Target: DUF86 domain-containing protein from bacteria.

Target sequence: MPIDREVLVRKSSLIAEDLVRLRPLAELPADDYLSRVDAQLATERLLERMIGRMLDVNYHVAVELGGTAPRDFFESFLRMVELKALPPDFARQIAHAAGLRNRLAHEYNDIDPRLVHAAARRALVDIPAYLDHLHQFLETV

Starting minibinder sequence: SKEKEKKIKRFESMKTMVKNALSVVEALSSSSDVSEETKKEDKALIRFLKWLLKELDKFIKKVEQ

The two are predicted to dock like this:
Amino acid sequence: MPIDREVLVRKSSLIAEDLVRLRPLAELPADDYLSRVDAQLATERLLERMIGRMLDVNYHVAVELGGTAPRDFFESFLRMVELKALPPDFARQIAHAAGLRNRLAHEYNDIDPRLVHAAARRALVDIPAYLDHLHQFLETV
Amino acid sequence: SKEKEKKIKRFESMKTMVKNALSVVEALSSSSDVSEETKKEDKALIRFLKWLLKELDKFIKKVEQ
């Protein structure tokens, strides 16, 4: 059965749009970022939203091709490896980075803005790679 | 056919947003300040955005059938 691409295209376009918005914030010098609460808040929101949409994509792919929903965030990335949508080392890397950020936000009142800024800079590398793997995978199924 | 028009308008709106994102990335990537590592990520993103536009065109054509 062909996978339903409309949902994936929609979620992926939203990830890409947030990445474009993220770039000037991630590229701020650290001193500027740390002095600007507006930049910190926007960056946090963009990262959270992009992570959530990656999870939505992972869940959709896993259900459509594997028949069952992943039980949690980390399993969603393992399922993408099983389906050959993501390489194992890359999936572990991005799942760990995204999972750590979510755990810190849940377990602490505030996240260190230096860590958020570093996560934003990493996202400028990891998210294009994720989208590229997704694109190549969708061409094979 | 009001349902078809509605769906096409939503896809066209998405295309506009993707085209705008593509324009921004192309402009930023052409700057002389961009590192070679950043140009590599930008090329991957440009490739992806162009693919999204092709998929959206396919969706519109399916609805028009």

Nothing here is measured experimentally; all structures and binding effects are computational predictions.

## Trial 1

Entry for the F48M+L49F variant. Predicted verdict: greatly impaired binder. In helix 2 of the starting binder, F48 rests against target S12, L131 and H135, while L49 only grazes target A16. The variant has no reliably modelled binding position, so the loss cannot be traced to either replacement.

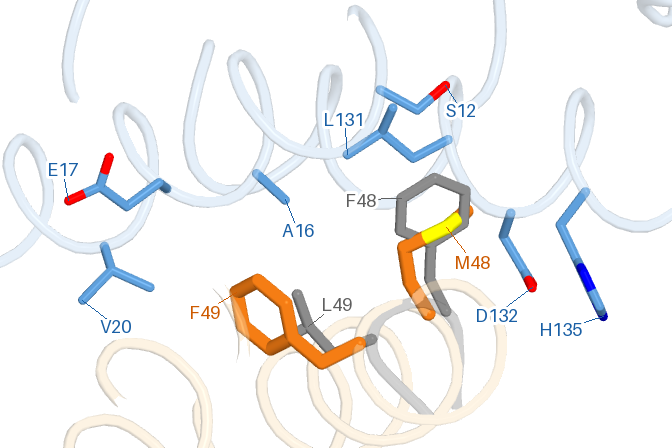
F48M+L49F near target S12, A16, L131 and H135, with old side chains gray, new ones orange and target residues blue. Here and below, any dashes link polar atoms that lie close in one sampled model; the text counts only contacts that most of the models share.

## Trial 2

A21L+L45P is a large predicted loss for binding. Binder A21, in helix 1, brushes target V20, and L45, in helix 2, meets target L19. The variant cannot be placed with confidence. Proline lacks the backbone NH that a helix needs, making it the likelier cause, though it is not tested alone.

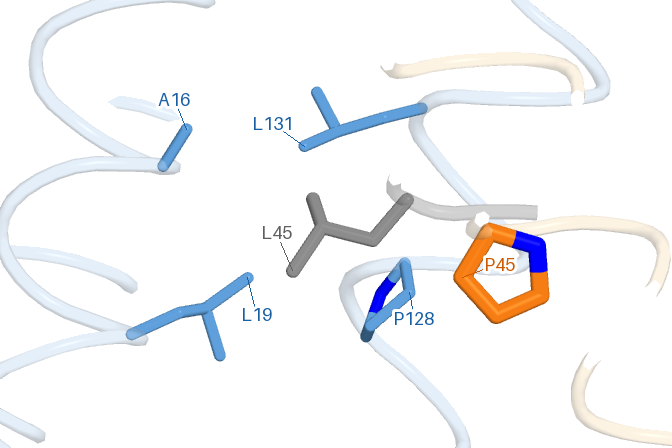
L45P near target A16, L19, P128 and L131.

## Trial 3

Evaluated M17L+E55K. Predicted verdict: large loss. Binder M17 lies against target E17. Binder E55 forms a salt bridge with target R5, touches V9 and sits near the like-charged E139. Lysine could turn the attraction to R5 into repulsion, but the variant's placement is too uncertain to tell.

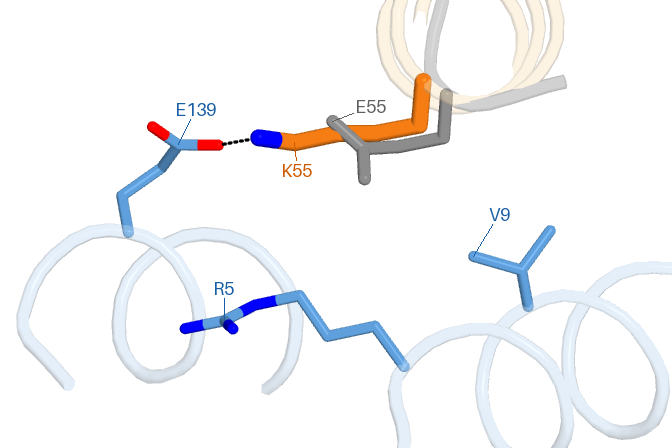
E55K near target R5, V9 and E139.

## Trial 4

D42E is predicted to weaken binding sharply. Both aspartate and the longer glutamate at this helix 2 position form a salt bridge with target R23, so the contacts do not explain the loss.

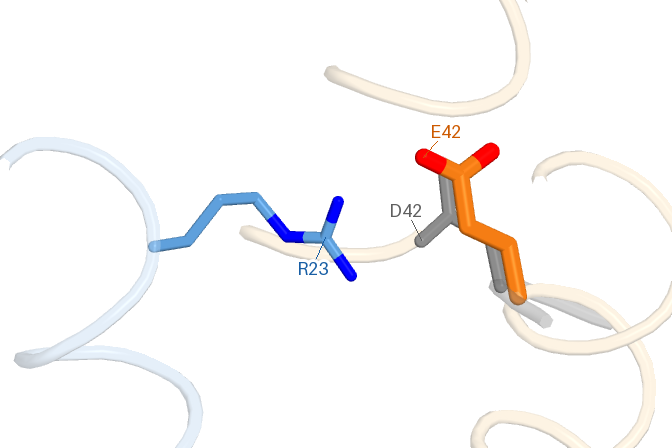
D42E beside target R23.

## Trial 5

Introducing F59Y greatly lowers predicted affinity. Binder F59, late in helix 2, lies across target R5, E6 and V9. The added hydroxyl may be hard to accommodate there, although no dependable bound structure emerges to show this.

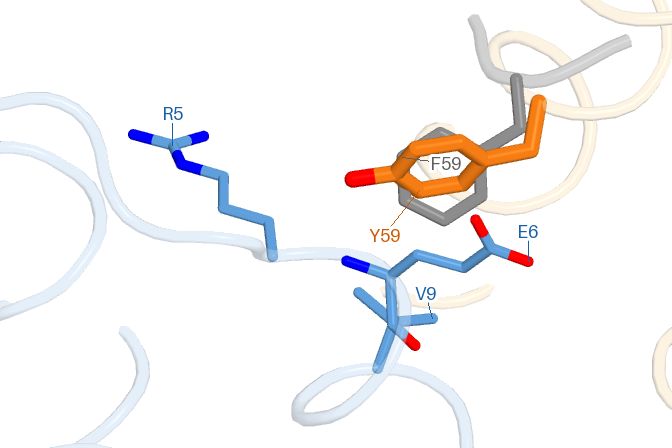
F59Y near target R5, E6 and V9.

## Trial 6

Entry for the M17L variant. Predicted verdict: impaired binder. Leucine keeps the contact with target E17, and binder L52 picks up target S12. Flexible methionine may fit better than branched leucine, but the contacts show no clear cause.

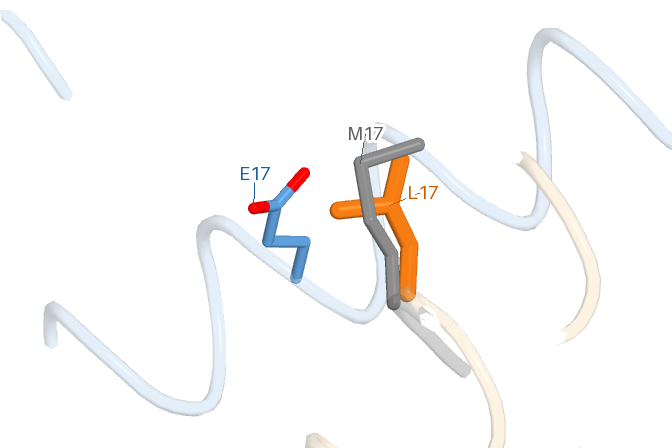
M17L beside target E17.

## Trial 7

F11N+L49F is a predicted loss for binding. In helix 1, N11 hydrogen-bonds to target E6 where F11 rested against it. F49 presses on target A16 and V20, which leucine hardly reached. Binder M14 also gains target S13 and L14, and binder V25 gains V20. Losing the ring at 11 may outweigh these additions, or the ring at 49 may fit poorly.

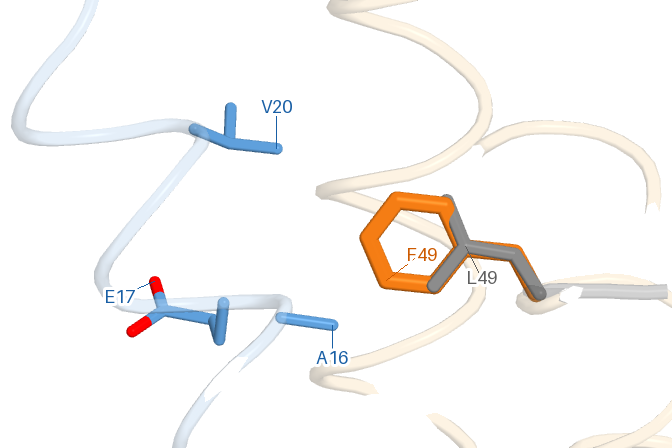
L49F near target A16, E17 and V20.

## Trial 8

Evaluated L28E+F48L. Predicted verdict: loss. E28 trades leucine's nonpolar contact with target R23 for a salt bridge, but comes close to the target's negative E27. L48 keeps target L131 while giving up S12 and H135, and binder E41 leaves target V125. Either charge repulsion or reduced packing could contribute.

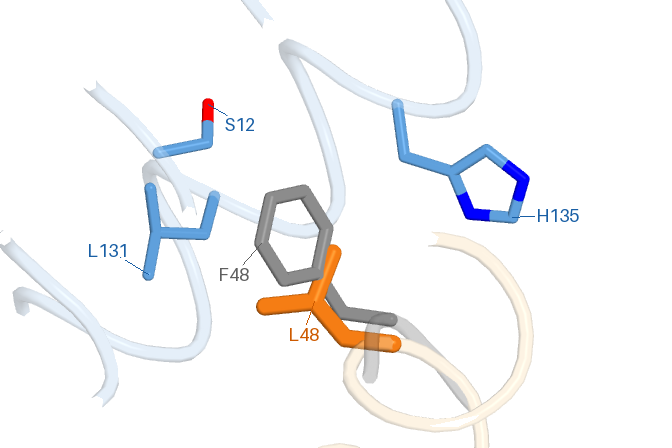
F48L near target S12, L131 and H135.

## Trial 9

R47L+L56M is predicted to weaken binding greatly. Binder R47 forms a salt bridge with target D132, whereas leucine makes no lasting contact. M56 rests on target V9 as L56 did. The missing salt bridge is the more evident explanation, though the replacements are not separated. The starting binder remains the best design so far.

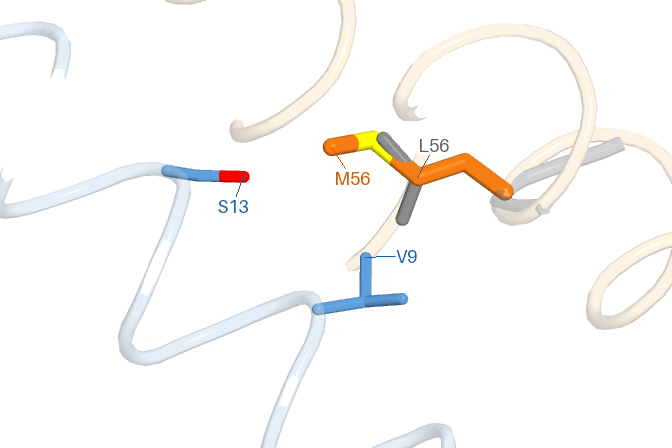
L56M near target V9 and S13.

## Trial 10

Introducing A21I greatly raises predicted affinity. Alanine scarcely reaches target V20, while isoleucine settles against target E17. Binder A44 also gains contact with target P128, and W51 with E139. The larger nonpolar side chain probably fills spare room between helix 1 and the target. A21I is carried forward.

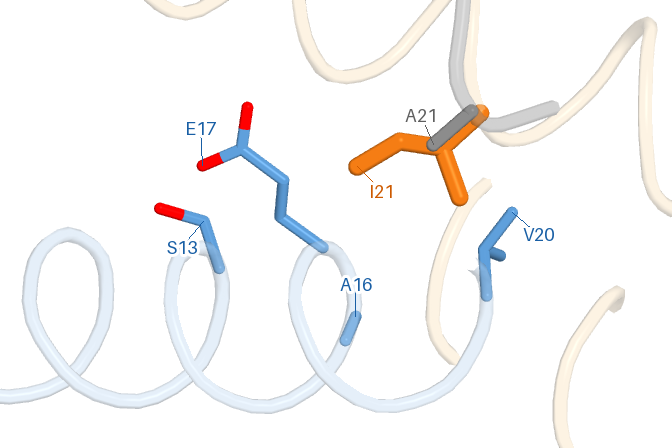
A21I near target S13, A16, E17 and V20.

## Trial 11

Entry for the L45F+F48V variant. Predicted verdict: improved binder. Where L45 met target L19, F45 spans A16, L19, V20 and P128, a nonpolar patch well suited to a ring. V48 keeps target L131, releases S12 and H135, and meets D132. Elsewhere, binder K7 gains a salt bridge with target E6, while binder A44 loses P128 and D132.

Positions 45 and 48 are about a helical turn apart, so shrinking one may make room for enlarging the other. The gain belongs to the pair, and both join A21I in the best design so far.

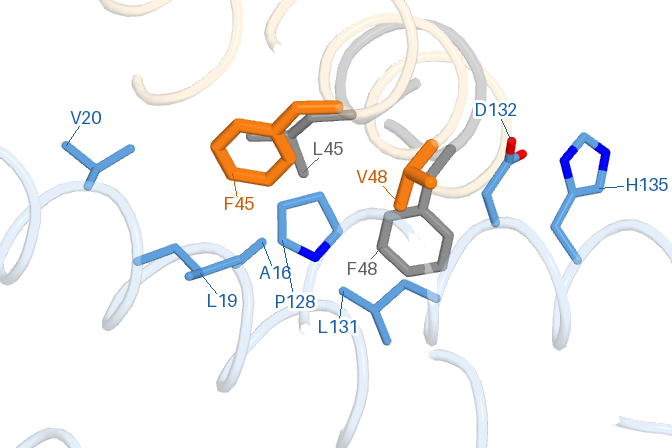
L45F+F48V near target A16, L19, V20, P128, L131 and D132.

## Trial 12

F11R+W51H is a large predicted loss for binding. R11 keeps contact with target E6 and adds a salt bridge, but binder K7 loses its own bridge to that residue. In helix 2, W51 covers target H135 and L138, whereas the smaller H51 touches H135 and E139. Uncovering nonpolar L138 may be costly, with little net electrostatic gain to offset it.

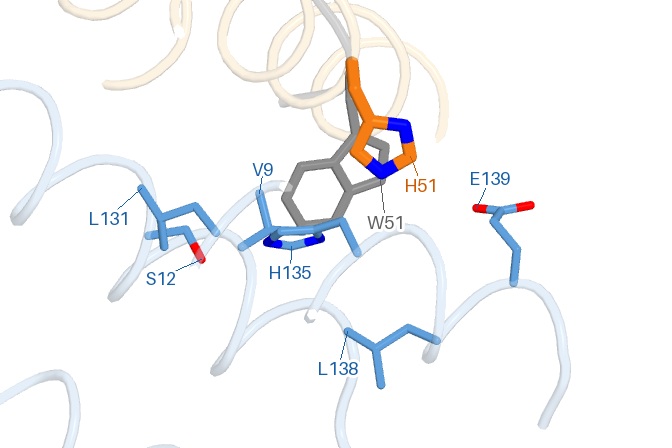
W51H near target H135, L138 and E139.

## Trial 13

Evaluated L49A. Predicted verdict: neutral. Binder L49 only skims target A16, and alanine has no persistent contact, while binder V24 gains target V20. The leucine appears to contribute little, and the best design so far is unchanged.

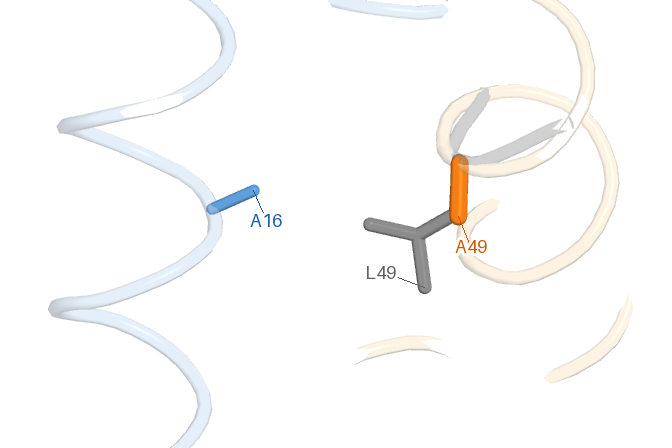
L49A beside target A16.

## Trial 14

E12K+V48A leaves predicted binding about the same. Binder position 12 makes no stable target contact with either charge. A48 keeps target L131, loses D132 and forms a backbone hydrogen bond to H135. Binder W51 adds contact with target V9 and a hydrogen bond to E139, perhaps compensating for the smaller side chain. Neither replacement is kept.

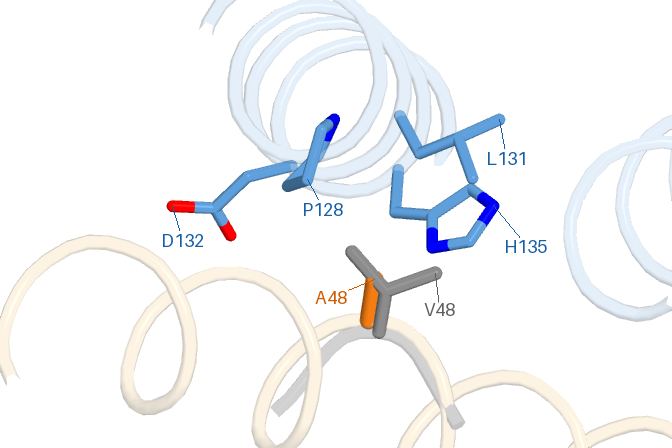
V48A near target L131, D132 and H135.

## Trial 15

Introducing V48I+L52M sharply lowers predicted affinity. I48 adds target P128 to valine's contacts with L131 and D132. M52 keeps target S12 and S13 but loses V9. Binder I21 also leaves target V20, and E41 leaves V125. Crowding beside binder F45 or a poorer fit at 52 could be shifting the helices.

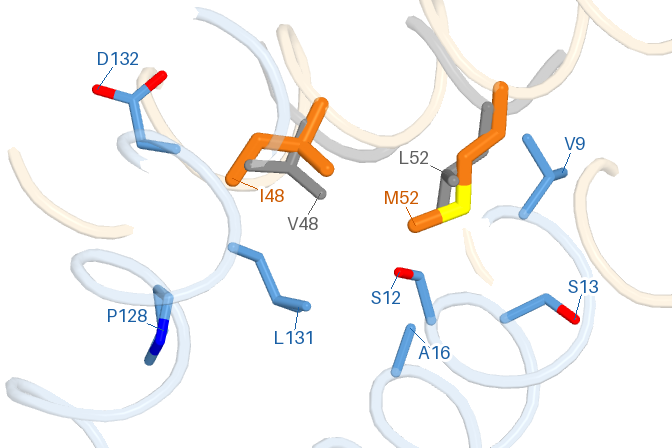
V48I+L52M near target V9, S12, S13, P128, L131 and D132.

## Trial 16

Entry for the E41A variant. Predicted verdict: improved binder. Both side chains touch target V125, but alanine spares this nonpolar residue a charged neighbour and favors a helix. Binder E37 now reaches V125 and forms a salt bridge with target R122, and A44 regains target D132. The small side chain may let this end of helix 2 sit closer. E41A is carried forward.

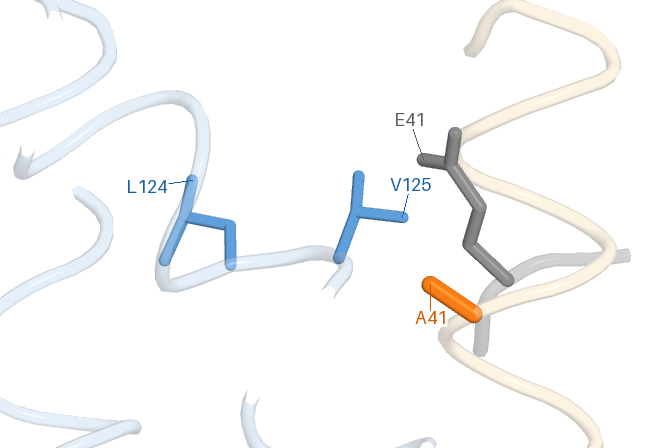
E41A near target L124 and V125.

## Trial 17

E55M is predicted to be binding-neutral. In the best design so far, binder E55 touches target V9 and lies near E139, without its original salt bridge to R5. Methionine removes the like-charge pairing and rests on R5 and V9, while binder W51 hydrogen-bonds to E139. These changes bring no clear benefit, so E55 stays.

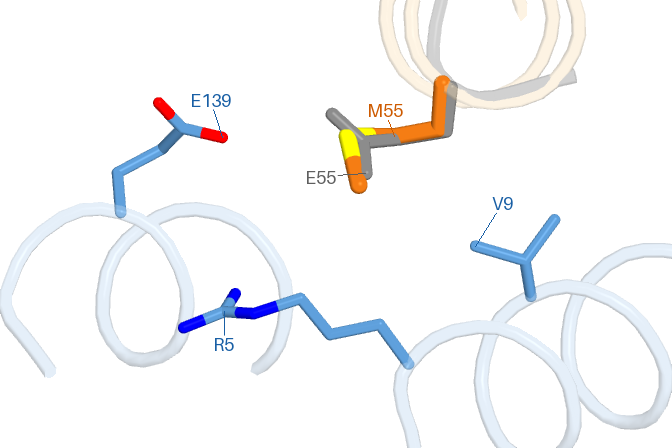
E55M near target R5, V9 and E139.

## Trial 18

Evaluated L28W+D42E. Predicted verdict: neutral. W28 extends leucine's contact with target R23 to V20, and E42 preserves the salt bridge to R23. D42E alone was strongly unfavorable in the starting binder, so either tryptophan offsets it or the intervening replacements make it tolerable. The pair is not kept.

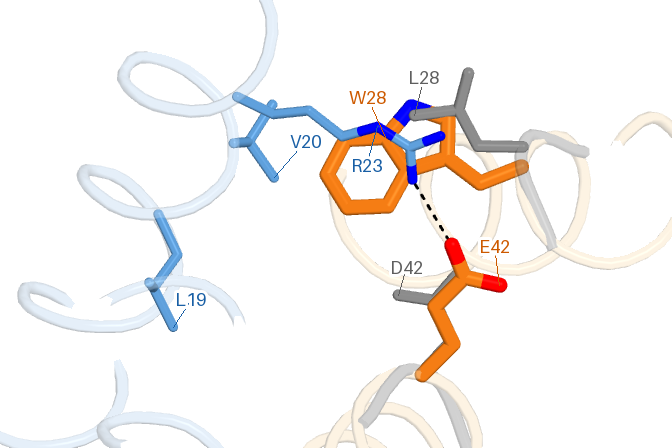
L28W+D42E near target L19, V20 and R23.

## Trial 19

A44R leaves predicted binding essentially unchanged. Arginine retains alanine's contacts with target P128 and D132, reaches A129 and forms a salt bridge with D132. Binder R47 already pairs with that aspartate, which may leave little to gain. A44 stays.

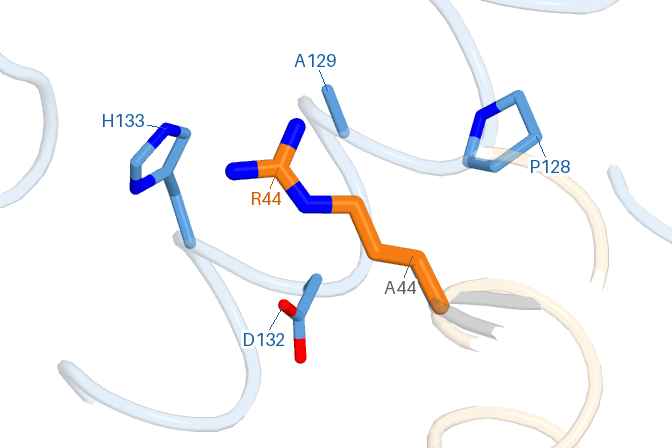
A44R near target P128, A129 and D132.

## Final design

The best design overall carries A21I+E41A+L45F+F48V. It has a confidently modelled interface and is predicted to bind far better than the starting binder.

Final sequence: SKEKEKKIKRFESMKTMVKNILSVVEALSSSSDVSEETKKADKAFIRVLKWLLKELDKFIKKVEQ

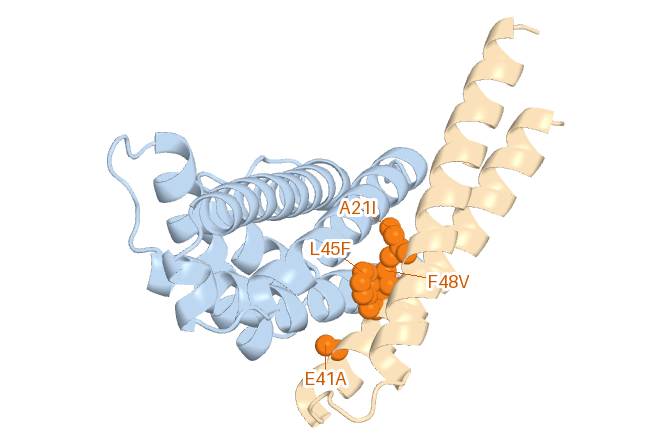
The final complex, with the target pale blue, the binder pale orange and side chains that differ from the start as orange spheres.

## What the target wants

The predictions favor nonpolar packing from both binder helices. At the centre, they favor isoleucine at binder position 21, against target A16, E17 and V20, and phenylalanine at 45, across target A16, L19, V20 and P128. Alongside that ring, a small residue at 48 suits target L131: valine is retained, and alanine appears tolerated. Alanine is preferred to glutamate at 41, facing target V125.

They also favor keeping binder M17 against target E17 and F59 against target R5, E6 and V9. Evidence from paired replacements supports F11 on target E6, W51 on target H135 and L138, and L52 on target V9, S12 and S13. Salt bridges link binder K7, E37, D42 and R47 to target E6, R122, R23 and D132, respectively.

The predictions argue against leucine at binder 17, tyrosine at 59 and, depending on context, glutamate at 42. With less certainty, they disfavor proline within helix 2, lysine at 55 and removal of R47. Trimming 49 or adding contacts at 44 and 55 changes little, so extra contacts alone do not ensure stronger predicted binding.